Mutating a minibinder against a halobacterial N-acetyltransferase

The target is an N-acetyltransferase from Halobacteria, or possibly one domain of it.

Target sequence: MELAVREAVAGDAHDVRDVHLTSIEGLAGQAYTDEQIRAWAHDRDPEQYPIDSEKTVFLVAEHDEEIVGFGWMKPNADDYFRADIDGEITAIYVHPTVARNGIGTRIYDELEARAVRAGITSLGLWASLNAVPFYQAQGYARVTDHVHEYHGKTLTLVEMKNRSVR

Starting 65-residue binder: GLEEVAAKMRSLIEEIRKLRKEKGADQAKIRFLYYQLGYLFKNYPVSPKLKDDAQDAFALQDRNF

The target's site includes an acid-rich stretch from R44 to K55, a loop carrying D78, D79 and Y80, and strands bearing W72, K74, E88, W126, H146 and H148. All structures and effects on binding described here are computed predictions, not laboratory measurements. Each design is made from and compared with the best so far, called the reference. Residues belong to the binder unless marked as the target's.

1. Problem: Should I expect K21N and R31T to leave binding intact, or change it? Solution: Leave it intact, by prediction; the reference stays. Salt bridges to target D79 and E149 disappear, while N21 hydrogen-bonds to the backbone of target Y80 and binder D52 pairs with target K55. The old bridges appear replaceable.

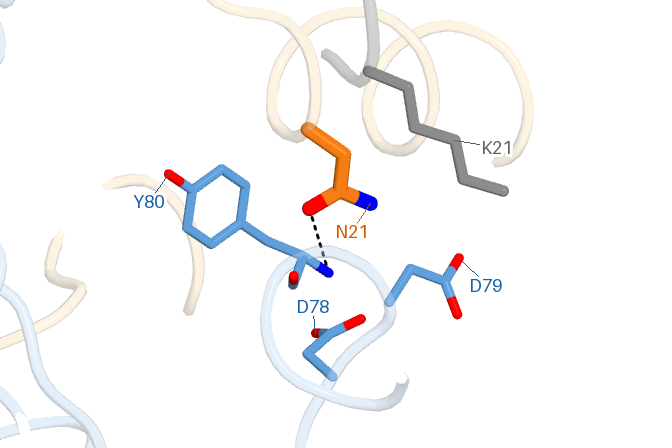
K21N beside target D78, D79 and Y80, with the old side chain gray, the new one orange and target residues blue. The close-ups each come from a single predicted structure, whose polar contacts are dashed; the text follows the consensus of the predictions, so the two can differ.

2. Problem: True or false: Q55S with R63V weakens binding. Solution: True, predicted binding is far weaker. In the reference, Q55 hydrogen-bonds to the backbone of target E47 and Y49, and R63 forms salt bridges with target D78 and E88. The variant cannot be placed reliably, perhaps because it sacrifices both reach and charge.

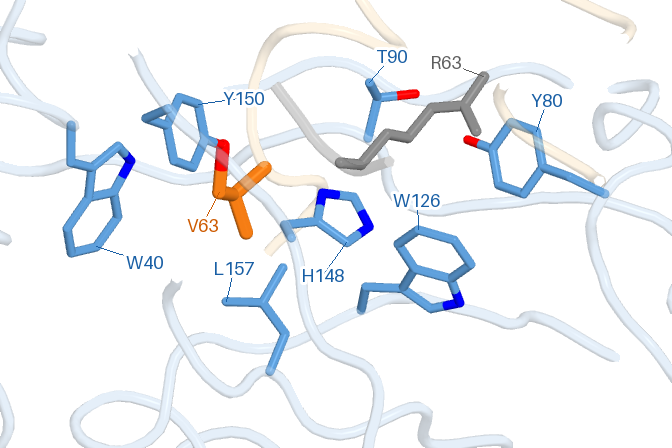
R63V with target Y80, W126 and H148.

3. Problem: Is the Q55N, R63F variant worse at binding than the reference? Solution: Yes, it is predicted to be worse, with an uncertain placement. Phenylalanine might suit target W126, which R63 lies against, but cannot replace salt bridges; N55 also shortens a hydrogen-bonding side chain.

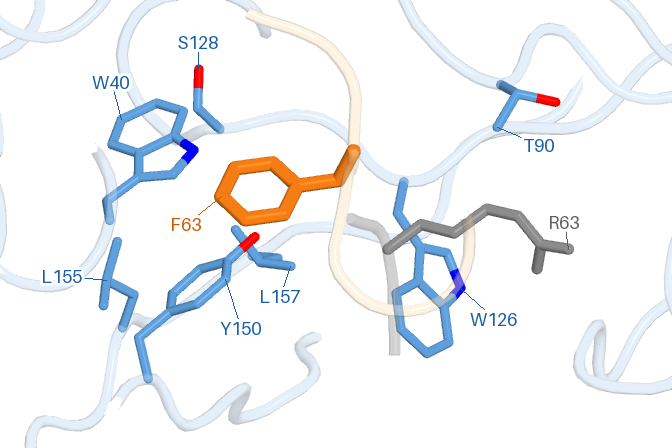
R63F with target W40, W126 and Y150.

4. Problem: With A59L, D62H and N64R, would the complex be more or less stable? Solution: Less stable, as modelled. Removing the acid that pairs with target R44 may hurt, as may added bulk near target W72 and W126, but the new contacts are unresolved.

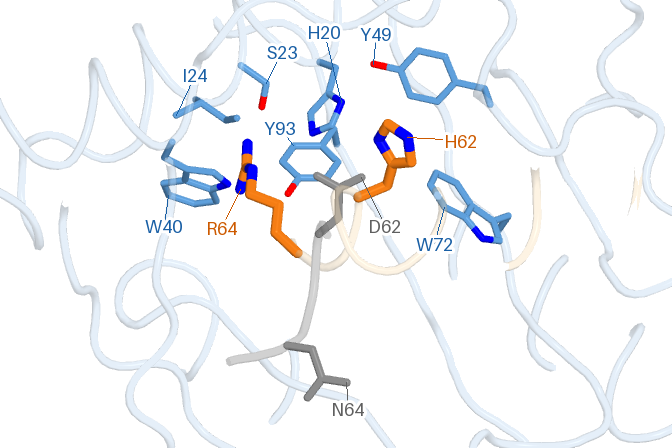
N64R and D62H overlaid on the reference pose, with target H20, W40 and W72.

5. Problem: Evaluate R20V and K29L against the reference. Solution: The design probably matches the reference, which is retained. R20 only grazes target Y80 and H148, and V20, K29 and L29 make no lasting contact, so little seems at stake.

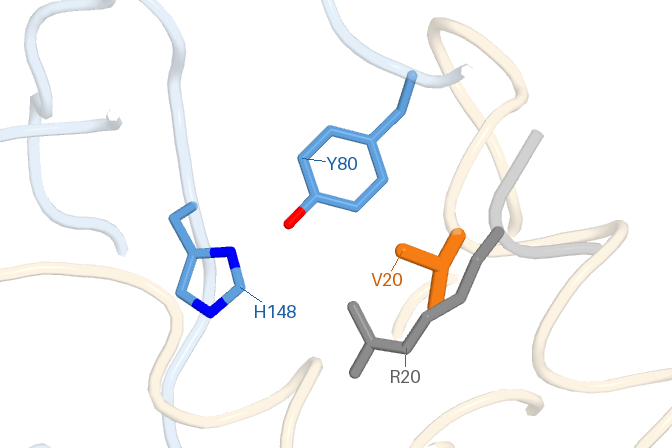
R20V with target Y80 and H148.

6. Problem: Should I expect Y35K, F58E and N64Q to change binding? Solution: Yes, much for the worse by prediction, with no dependable binding geometry. F58 rests against target Q48 and binder N64 against target W126, while Y35 has no steady partner. Replacing a ring with an acid near an acidic stretch may contribute.

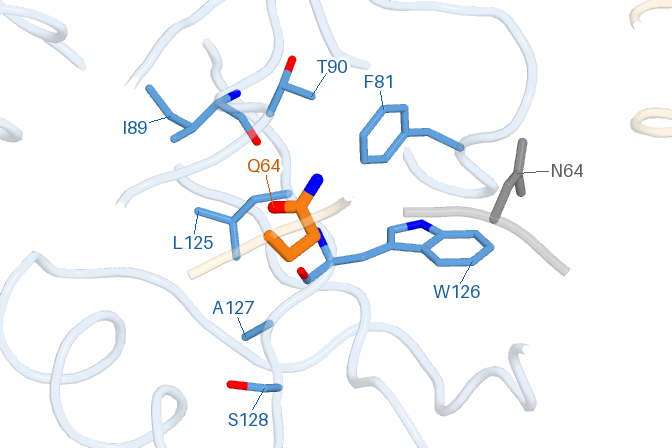
N64Q overlaid on the reference pose, with target T90, W126 and S128.

7. Problem: True or false: V5I, P48Q and N64P make a weaker binder. Solution: False, it is predicted to be stronger and becomes the reference. N64 touched target W126; P64 also reaches target H146, H148 and L157, suggesting that its compact ring suits this largely aromatic patch. Binder Q48 brushes target D52 to E54, binder K51 gains a salt bridge to target D52, and position 5 stays out of contact. No mutation can be credited alone.

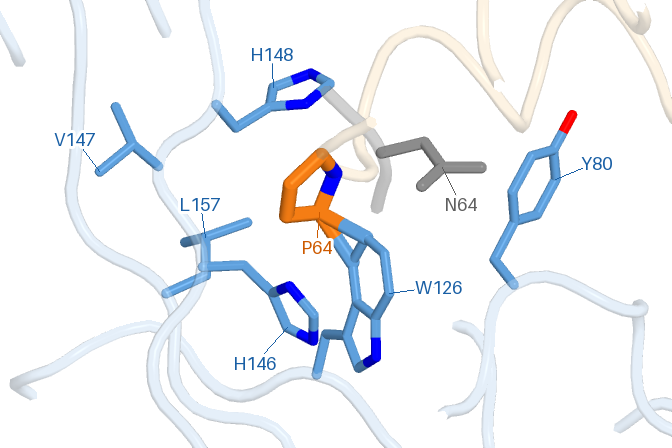
N64P with target W126, H146, H148 and L157.

8. Problem: Does the D53K, P64Q variant bind worse than the reference? Solution: Yes, far worse in the prediction. Its placement is unclear, but it removes the proline ring and turns D53's attraction to target K55 into possible repulsion.

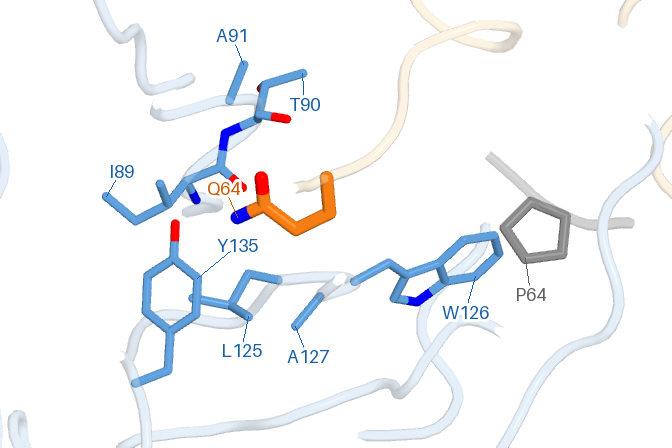
P64Q overlaid on the reference pose, with target T90 and W126.

9. Problem: If R17L, Q55H and A59G went in, would the complex be more or less stable? Solution: Much less stable, as computed, with no settled arrangement. The charge pairing with target D78, the amide bonding to the target backbone and a methyl grazing target W72 all go; their separate costs are unknown.

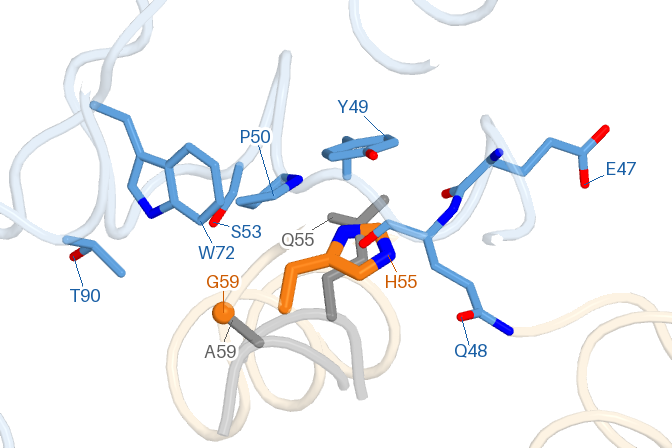
Q55H and A59G overlaid on the reference pose, with target E47, Y49 and W72.

10. Problem: Evaluate how F41W and F65L affect the binder. Solution: It probably underperforms the reference by a wide margin. F41 leans on target E47 and Q48, where tryptophan might fit poorly, and F65 only skims target H146. With no reliable new structure, these contacts leave so large a drop unexplained.

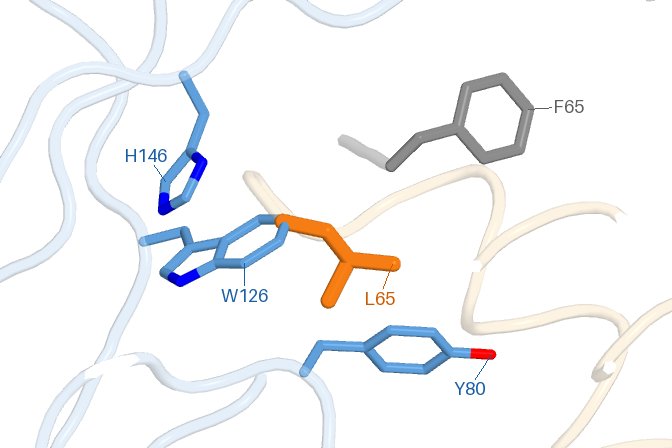
F65L overlaid on the reference pose, with target Y80, W126 and H146.

11. Problem: Should I expect D52Y and D62T to leave binding intact? Solution: No, predicted binding falls sharply. Binder D52 hydrogen-bonds to target S53 and the target E54 backbone, while D62 pairs with target R44. Tyrosine may be too bulky and threonine lacks the charge, though neither can be located confidently.

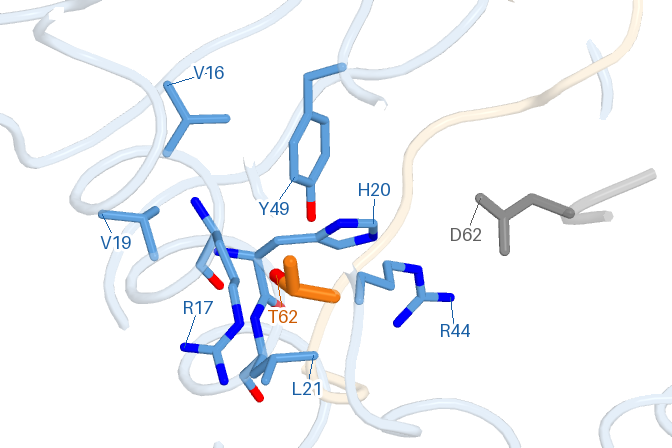
D62T overlaid on the reference pose, with target H20, R44 and Y49.

12. Problem: True or false: Q55F with F65H weakens binding. Solution: False, modelled binding strengthens, and this becomes the reference. F55 gives up glutamine's hydrogen bonds but extends its packing from target Q48, Y49 and P50 to target D52 and S53, which may repay the loss. H65 lightly touches target H148 instead of H146. Binder Q48 gains a hydrogen bond to the target D52 backbone, while F41's packing and K51's salt bridge vanish. Neither mutation is tested alone.

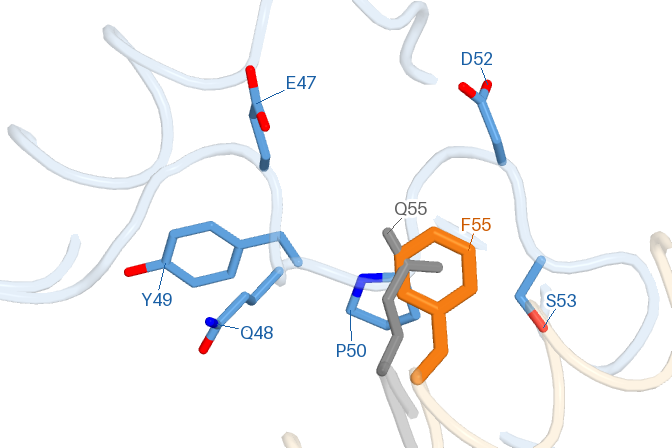
Q55F with target Q48, Y49, P50, D52 and S53.

13. Problem: Is the Q48D, F58L, R63E variant a worse binder than the reference? Solution: Yes, it is expected to be far worse, and its pose is uncertain. The new acids may be repelled by target E54 and E88, which binder Q48 and R63 respectively contact. The ring against target Q48 also goes.

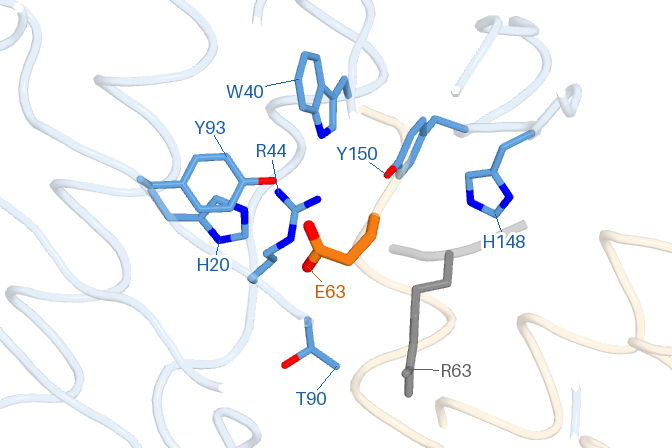
R63E overlaid on the reference pose, with target R44, H148 and Y150.

14. Problem: Would A28E, V46L and L60R make the complex more or less stable? Solution: More stable, by prediction, making this the reference. L60 lay against target Y80; R60 instead forms a salt bridge with target D78, which R17 releases. H65 gains packing against target W126, and P64 loses target H148. Positions 28 and 46 have no steady contacts, so arginine is a plausible but unproven cause.

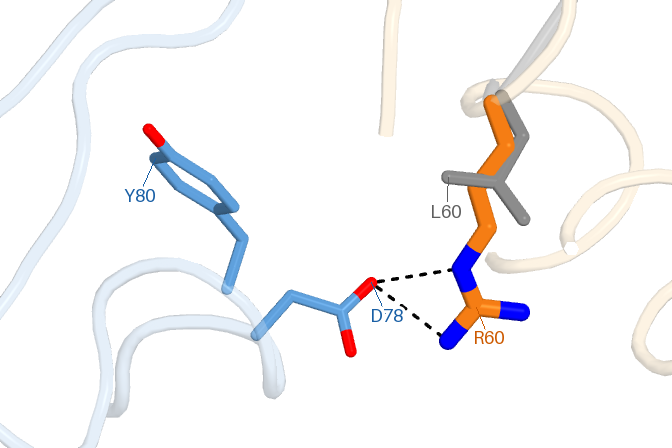
L60R with target D78 and Y80.

15. Problem: Evaluate D52K, P64A and H65R against the reference. Solution: The design probably falls far short. No trustworthy pose emerges, but it replaces the aspartate bonding to target S53 and both tail rings that meet target W126, any of which could matter.

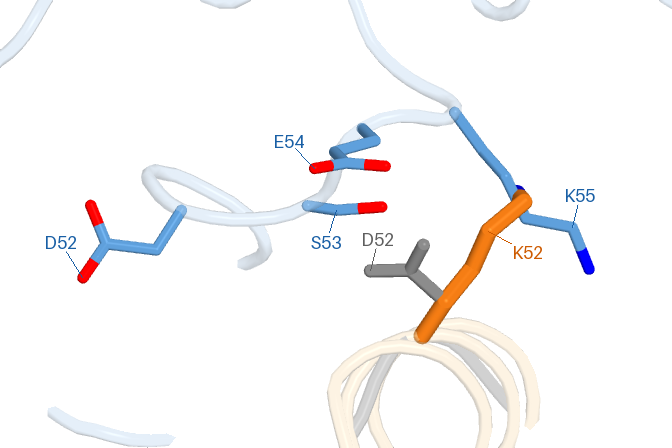
D52K overlaid on the reference pose, with target S53, E54 and K55.

16. Problem: Should I expect R31E, D53E and A59R to change binding? Solution: Yes, greatly for the worse, as modelled. R31 is peripheral, D53 pairs with target K55, and A59 nestles against target W72. Arginine may overcrowd that last spot, although the new contacts cannot be established.

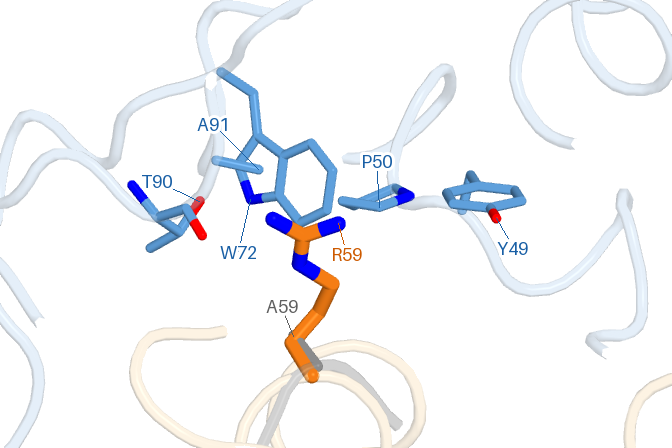
A59R overlaid on the reference pose, with target Y49, W72 and T90.

17. Problem: True or false: Q48P, R60E and Q61M make a weaker binder. Solution: True, far weaker by prediction. P48 loses glutamine's contacts with target D52 and E54, and E60 forfeits the bridge to target D78. M61 keeps the backbone hydrogen bond to target H148, so the other mutations seem likelier causes.

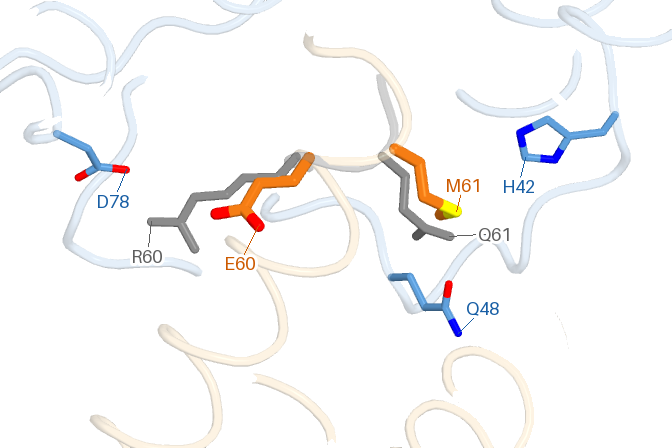
Q61M and R60E with target H42, Q48 and D78.

18. Problem: Does the F55L, D56E, R60I variant bind worse than the reference? Solution: Yes, computed binding is far worse. L55 no longer covers target Y49 and D52, and I60 cannot pair with target D78. E56 keeps the bridges to target K55 and K74 but brings its charge near target D78, possibly adding repulsion.

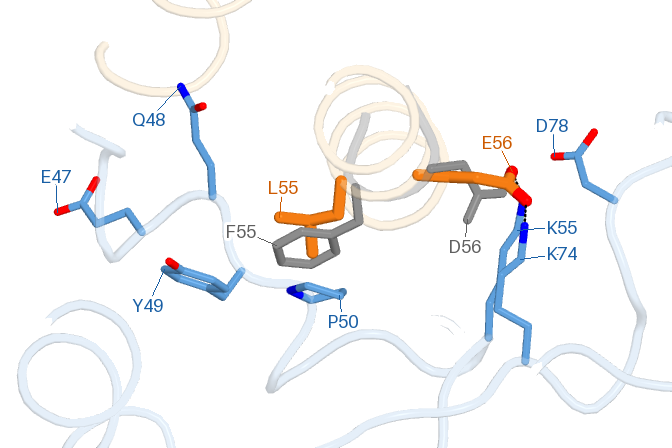
F55L and D56E with target Y49, P50, K55, K74 and D78.

19. Problem: With Q48S and Q61Y, would the complex be more or less stable? Solution: Much less stable, as predicted. S48 hydrogen-bonds to target E54 instead of the target D52 backbone, and Y61 loses the backbone bond to target H148. R63 also loses its bridge to target D78, and P64 its contact with target H146, suggesting a disturbed tail.

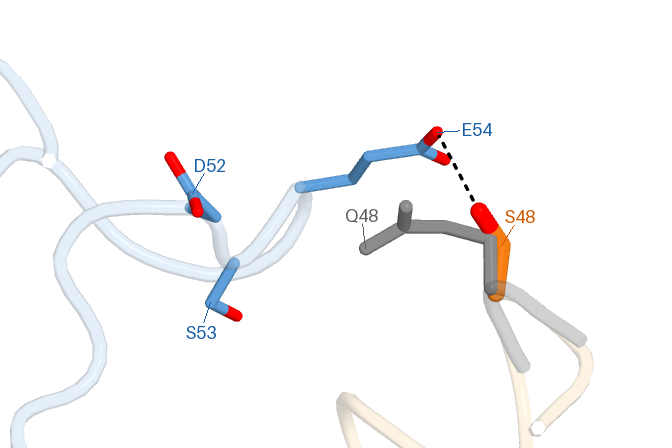
Q48S with target D52, S53 and E54.

The best overall is design 14, predicted to bind far better than the start, with a confidently modelled interface. It carries V5I, A28E, V46L, P48Q, Q55F, L60R, N64P and F65H.

Final sequence: GLEEIAAKMRSLIEEIRKLRKEKGADQEKIRFLYYQLGYLFKNYPLSQKLKDDAFDAFARQDRPH

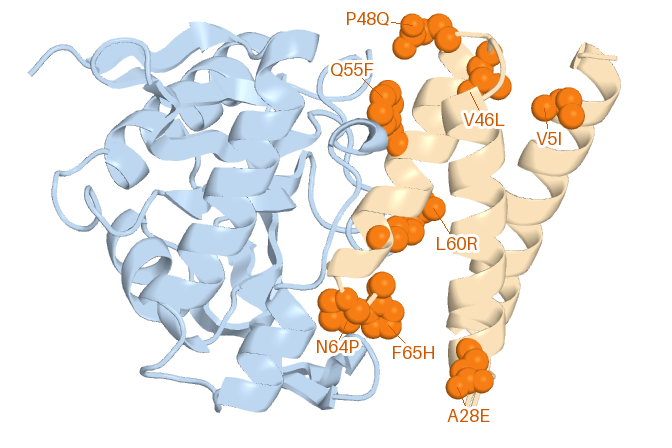
The final complex, with the target pale blue, the binder pale orange and side chains that differ from the start as orange spheres.

The predictions favor an interface carried by the binder's third helix and tail, though grouped mutations make each preference an inference. Charges should complement their neighbors: aspartates at 53 and 56 for target K55 and K74, aspartate at 62 for target R44, and arginines at 60 and 63 for target D78 and E88. Binder Q48, D52 and the backbone of Q61 supply hydrogen bonds. Favored packing comes from phenylalanines at 55 and 58 around target Q48, a small alanine at 59 against target W72, and P64 and H65 beside target W126.

Positions 20, 21, 29 and 31 appear to tolerate some change. The predictions disfavor designs that reverse the charges at 52, 53, 60 or 63, remove the acid at 62, enlarge A59, or give up Q48 or the rings at 55, 58 and 64.